Designing a minibinder against a bacterial DUF4326 protein

The target was a bacterial DUF4326 domain-containing protein: MSRAARRQPDRRARSDAHALFHLQAGGAKVLNLRHIPGDTSAAALLQRGIVRVDRTTPWGNPFPISTRFGNRDDVIERYRRDLWRRIRSGELPLDELAAIANMPLACWCHPKPCHAAVLARAARWAAEELEKSCETA

The starting minibinder: NENERGKRRMTPRERRFLMKAARGLFKQYRSATGTDDVDKFEPVLRNLLRFQRYAEEDIDKVIRAFKEEVRRRRRRRRRQ

A model of the two together, with the target as the first chain:
């Protein structure tokens, strides 16, 4: 019942360059596709400033909850490792990842834990890294 | 003007960053919509920049520069 007041764990982020760039926008949010009115296709949502991140898009978690990949926590961890592998290898360019740092992410799982929170954190990191490359003029 | 209160001005560093981020967003836009029409992309980019509270003059400059960049790259690509 009082869990809304406990969400202030992000106060440290206000002091980073990443937090400065994105805090006025309220930061990235995770939305549930079930509750978004109107056309929720990836294209329609992007027109409204929302990024669809379920398995119908490249942002989705390719590891379903299953006996093979495990429970919810297990598949989220698999997603995190795979995402950061793609970032480190250059398979996922920083400009594409940074572009969504300020945009709400829509999936089917919220408010249950899901890969969208992992993606949101990585996108904010990517924006900060890209901004560092812009310091030289 | 009261509508410009709290609007931020864009530094040269921020402009360089936003041009790079716009390229990434346009790639996503093309993938999601199947079109490479930068004029149809403009409202998406404009809304993002307004959400960041930038002054409209600075937003207009970024959008014009980005659209020109896209058109210039297309002319070069046709020669290759």
């Amino acid at each position: 019942m009082s869990r809304a007041a406990r969400r202030q764990p992000d106060r440290r982020a206000r002091s980073d360059a990443h937090a400065l760039f994105h805090l006025q926008a309220g930061g990235a949010k995770v939305l549930n596709l079930r509750h978004i009115p109107g056309d929720t296709s990836a294209a329609a949502l992007l027109q409204r400033g929302i990024v669809r991140v379920d398995r119908t898009t490249p942002w989705g978690n390719p590891f379903p909850i299953s006996t093979r990949f495990g429970n919810r926590d297990d598949v989220i961890e698999r997603y995190r490792r795979d995402l950061w592998r793609r970032i480190r290898s250059g398979e996922l360019p920083l400009d594409e990842l940074a572009a969504i740092a300020n945009m709400p992410l829509a999936c089917w799982c919220h408010p249950k834990p899901c890969h969208a929170a992992v993606l949101a954190r990585a996108a904010r990191w990517a924006a900060e890294e890209l901004e560092k490359s812009c310091e030289t003029a | 003007n009261e509508n410009e209160r709290g609007k931020r001005r864009m530094t040269p560093r921020e402009r360089r960053f936003l041009m790079k981020a716009a390229r990434g967003l346009f790639k996503q836009y093309r993938s999601a919509t199947g079109t490479d029409d930068v004029d149809k992309f403009e409202p998406v980019l404009r809304n993002l920049l307004r959400f960041q509270r930038y002054a409209e003059e600075d937003i207009d400059k970024v959008i014009r520069a980005f659209k020109e960049e896209v058109r210039r790259r297309r002319r070069r690509r046709r020669r290759q």

Every structure and outcome described here is a model's prediction, not a laboratory measurement.

The first candidate carried K20Y and L25F. The bottom line was poorer predicted binding than for the starting design, which remained the reference. In the binder's first helix, K20 had rested against target L130 and C134 and hydrogen-bonded to S133, while L25 met target M103. The candidate could not be placed reliably, perhaps because one or both rings fitted badly.

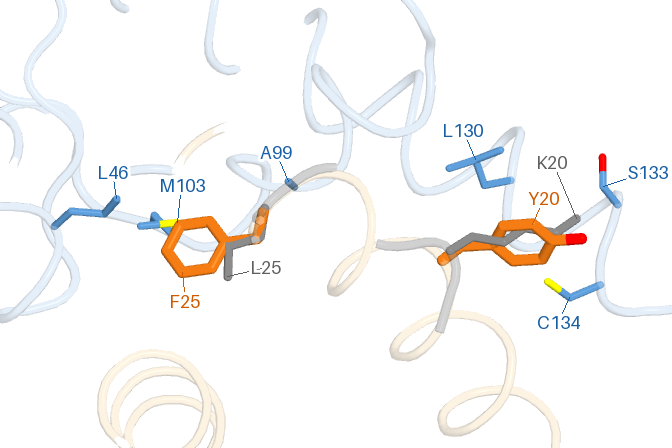
L25F and K20Y near target M103, L130, S133 and C134, with old side chains in gray, new ones in orange and target residues in blue. In every panel, a dashed line is a polar contact in that particular model; the text follows the consensus of the predictions, so the two can differ.

With F17A and F51A, predicted binding came out weaker than for the reference. Binder F17 had covered target A127, L130 and E131, and F51 had touched target A25. No dependable binding arrangement remained, suggesting that at least one ring supplied packing that alanine could not.

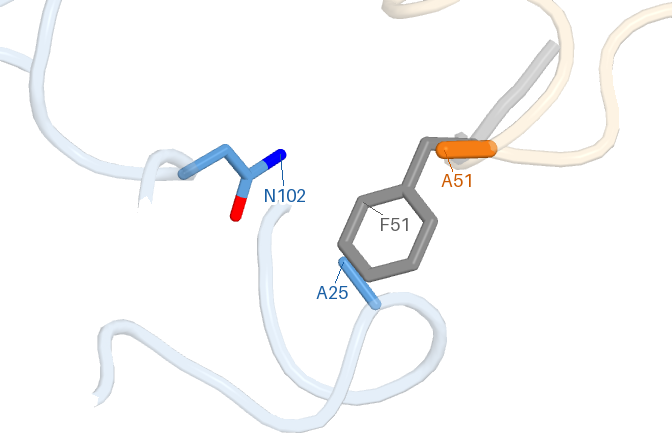
F51A overlaid on the reference pose, beside target A25 and N102.

In the R23H and V44P candidate, the modelled interaction was weakened. Binder R23 had only grazed target D95, while V44, in the second helix, leaned on target Q47. The new pose was uncertain. Proline may have disturbed that helix, though its effect was not isolated.

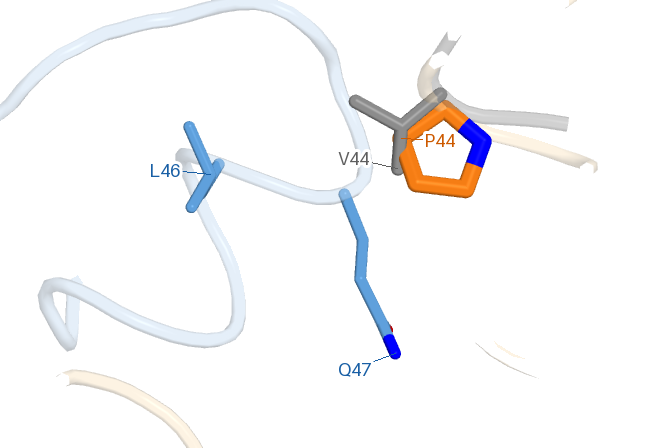
V44P beside target L46 and Q47.

Next to the reference, the L48R and E57A candidate was predicted to bind far better, and it became the new reference. Arginine kept leucine's contact with target M103 and added hydrogen bonds to the backbone of target A99 and A101. Elsewhere, binder K27 gained a salt bridge to target E96, Q28 a hydrogen bond to target W59, and A32 a contact with target A42. Position 57, in the third helix, had no lasting target contact before or after, so L48R seemed the likelier contributor, but neither mutation was tested alone.

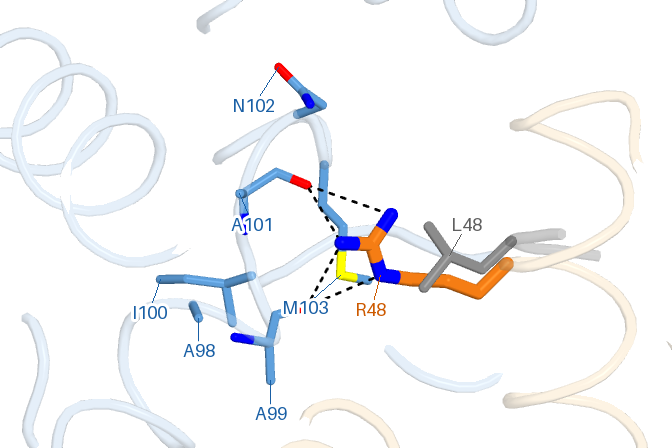
L48R beside the target stretch from A98 to M103.

The bottom line on K20W and F51S was poorer predicted binding. Tryptophan kept lysine's contact with target L130 but lost C134, and serine gave up the ring's faint touch on target L23. A new salt bridge between binder R13 and target E131 apparently did not compensate.

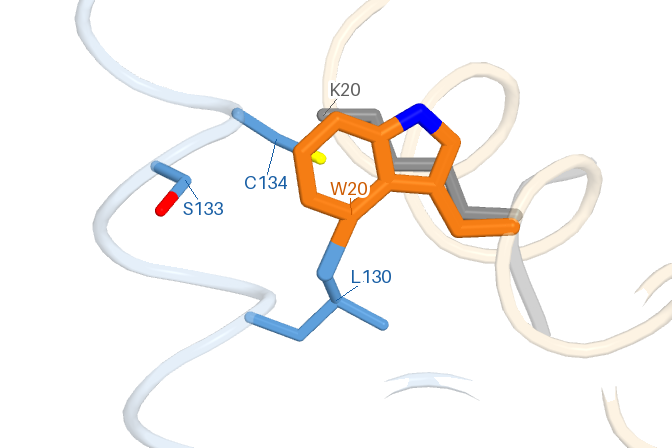
K20W beside target L130, S133 and C134.

With K27F, predicted binding came out about equal to the reference, and the mutation was not kept. The ring still lay against target E96 but could not form lysine's salt bridges to D95 and E96. Binder R23 picked up a bridge to target D95, which may have offset the loss.

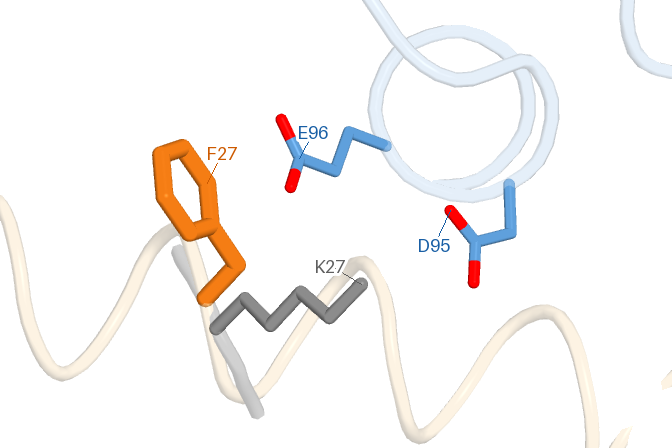
K27F beside target D95 and E96.

In the K27W and R48S candidate, the computed interaction was greatly weakened. Tryptophan touched target E96 without the salt bridges, and the short serine lost arginine's hold on target A99, A101 and M103, although binder F51 gained a contact with target G49. Since another ring had been tolerated at 27, the loss at 48 was the more plausible cause.

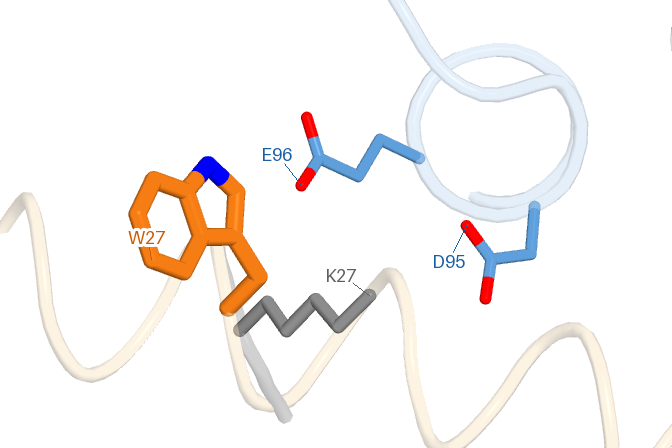
K27W beside target D95 and E96.

Next to the reference, the R48H candidate was predicted to bind worse. Histidine still met target M103 but made neither backbone hydrogen bond to A99 or A101. It probably lacked arginine's reach and offered little in exchange.

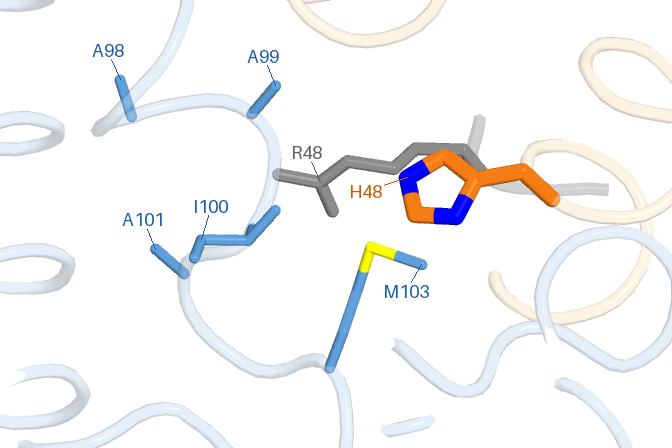
R48H beside target A99, A101 and M103.

The bottom line on A21G and L25Y was much poorer predicted binding, with no trustworthy pose. Binder A21 had sat lightly against target A99 and L130, and L25 against M103. Glycine may have loosened the first helix, and tyrosine may have been too bulky for this nonpolar patch.

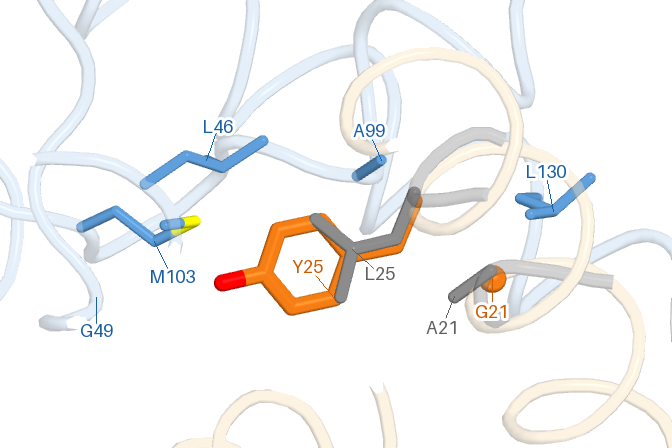
L25Y and A21G near target L46, A99, M103 and L130.

With Y29F, predicted binding came out stronger, making this candidate the reference. Tyrosine had packed against target L46, whereas phenylalanine only brushed L46 and Q47, so the contacts did not explain the gain. Removing a hydroxyl may simply have suited the neighborhood of a leucine.

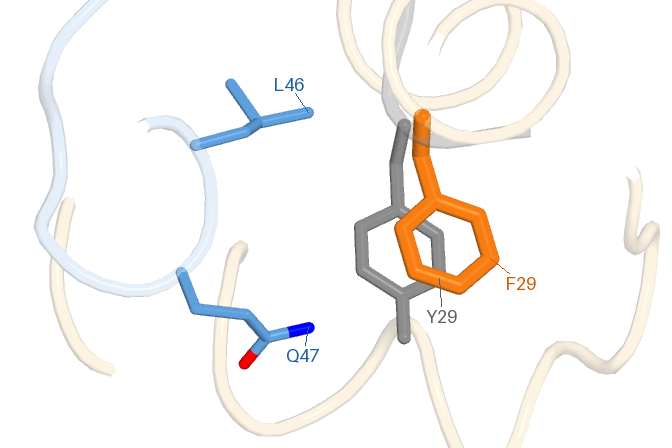
Y29F beside target L46 and Q47.

In the L25E and F29M candidate, the modelled interaction was sharply weakened, and the binder found no convincing position. L25 had lightly touched target L46, A99 and M103, and F29 had skimmed target L46 and Q47. Placing a charge among nonpolar residues was probably costly, and losing the ring may have added to that.

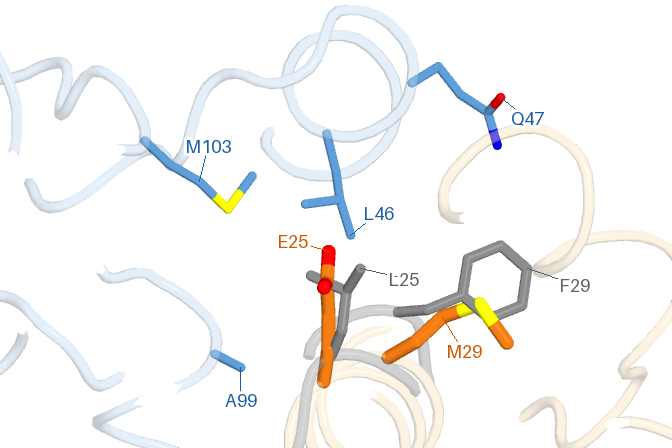
L25E and F29M overlaid on the reference pose, near target L46, Q47, A99 and M103.

Next to the reference, the K27R and K40R candidate was predicted to bind worse. Arginine at 27 kept both salt bridges to target D95 and E96, and position 40 still only grazed target Q47. Binder Q28 traded its hydrogen bond to target W59 for one to the E96 backbone. These small shifts gave no clear reason for the decline.

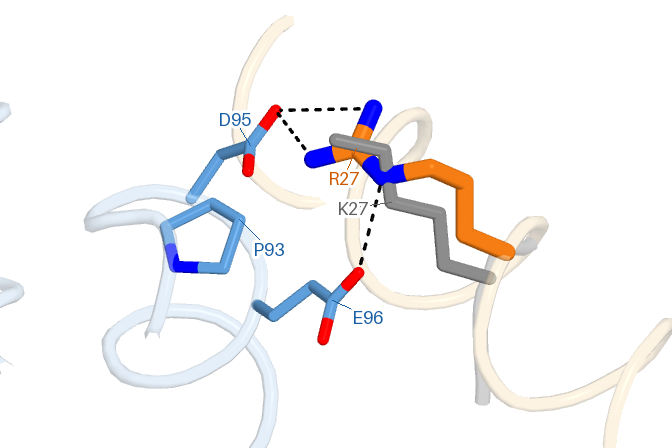
K27R beside target P93, D95 and E96.

The bottom line on R48F was essentially unchanged predicted binding, so the reference kept its arginine. Phenylalanine lost the hydrogen bonds to target A99 and A101 but held on to M103, while binder F51 gained contacts with the target's own R48 and G49. Nonpolar packing could apparently stand in for those bonds.

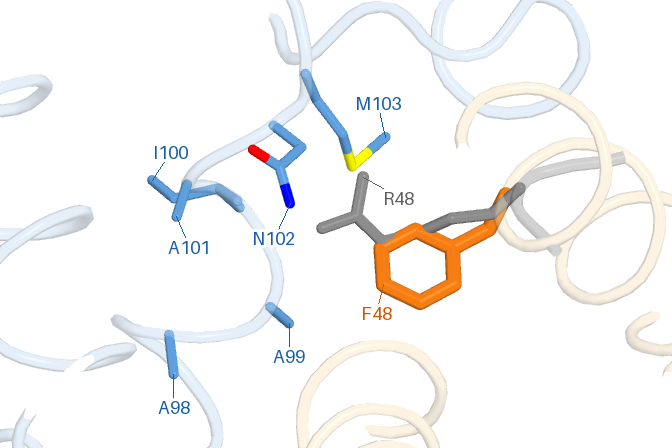
R48F beside target A99, A101 and M103.

With G24W and T33F, predicted binding came out far weaker, and no reliable pose emerged. Binder G24 had lain close to target D95, E96 and A99, and T33 against target A43. Large rings probably lacked room, particularly where glycine had allowed a close approach.

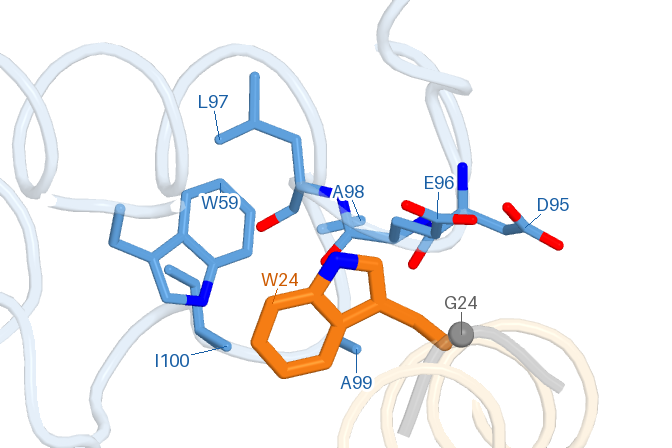
G24W overlaid on the reference pose, near target W59, D95, E96 and A99.

In the K27R and V44A candidate, the computed interaction was strengthened, and both mutations entered the reference. R27 kept the bridges to target D95 and E96, while alanine at 44 retained target L46 and let go of Q47. Binder A21 and L25 now packed against target A99, and Q28 bonded to the target's E96 backbone without losing W59, though A32 lost target A42. Since K27R had fared worse alongside K40R, its partner seemed to matter, with the smaller alanine perhaps letting the helices settle closer to the target.

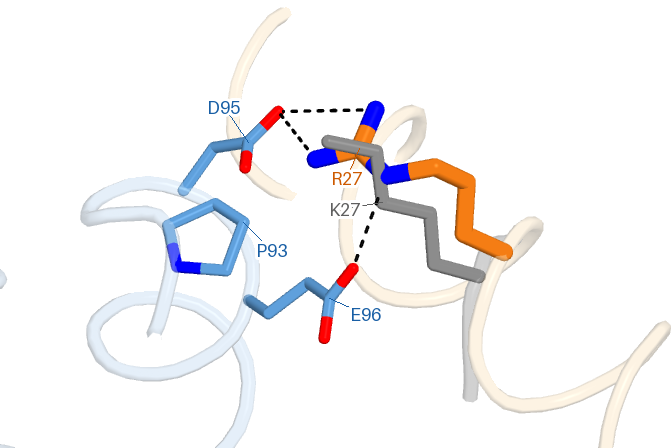
K27R with target P93, D95 and E96.

Next to the reference, the G24N and N47E candidate was predicted to bind far worse and could not be placed with confidence. G24 had again been close to target D95, E96 and A99, while binder N47 had hydrogen-bonded to the backbone of target Q47 and touched target R48. Crowding at 24, loss of that bond, or both may have been responsible.

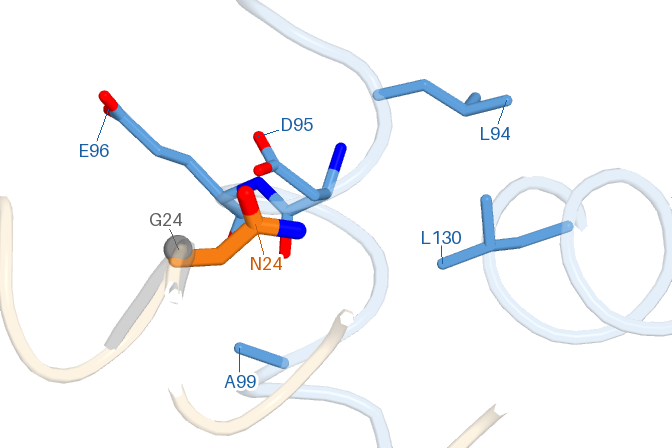
G24N overlaid on the reference pose, near target D95, E96 and A99.

The best design overall carried K27R, Y29F, V44A, L48R and E57A, and was predicted to bind far better than the start, with a confidently modelled interface: NENERGKRRMTPRERRFLMKAARGLFRQFRSATGTDDVDKFEPALRNRLRFQRYAEADIDKVIRAFKEEVRRRRRRRRRQ

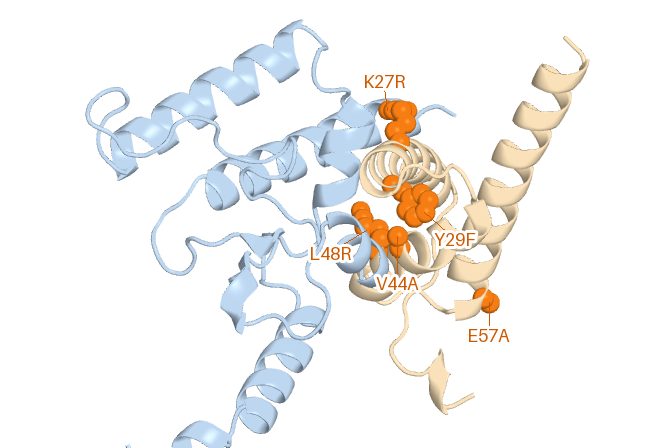
The final complex, with the target in pale blue, the binder in pale orange and side chains that differ from the start as orange spheres.

Taken together, the predictions favored a binder whose first helix carried much of the interface. At one end, R13, R16 and K20 gathered around target C134, with R13 bridging to E135, while the ring of F17 covered target A98, A127, L130 and E131. Further along, the favored pattern was alanine at 21, glycine at 24 and leucine at 25, facing the region of target A99 and M103. A positive side chain at 27 paired with target D95 and E96, although phenylalanine was tolerated. Q28 hydrogen-bonded to target W59, and phenylalanine was preferred to tyrosine at 29, beside target L46.

On the second helix, the predictions favored a small residue at 44, at least alongside R27, and retained N47 against the target backbone and F51 against target L23, G49 and P104. Position 48 did best with arginine or phenylalanine reaching target M103, and worse with histidine. Other things to avoid, all inferred from paired mutations, were serine at 48, rings at 20, glycine at 21, larger residues at 24, rings or a negative charge at 25, proline at 44, and small replacements for F17 or F51.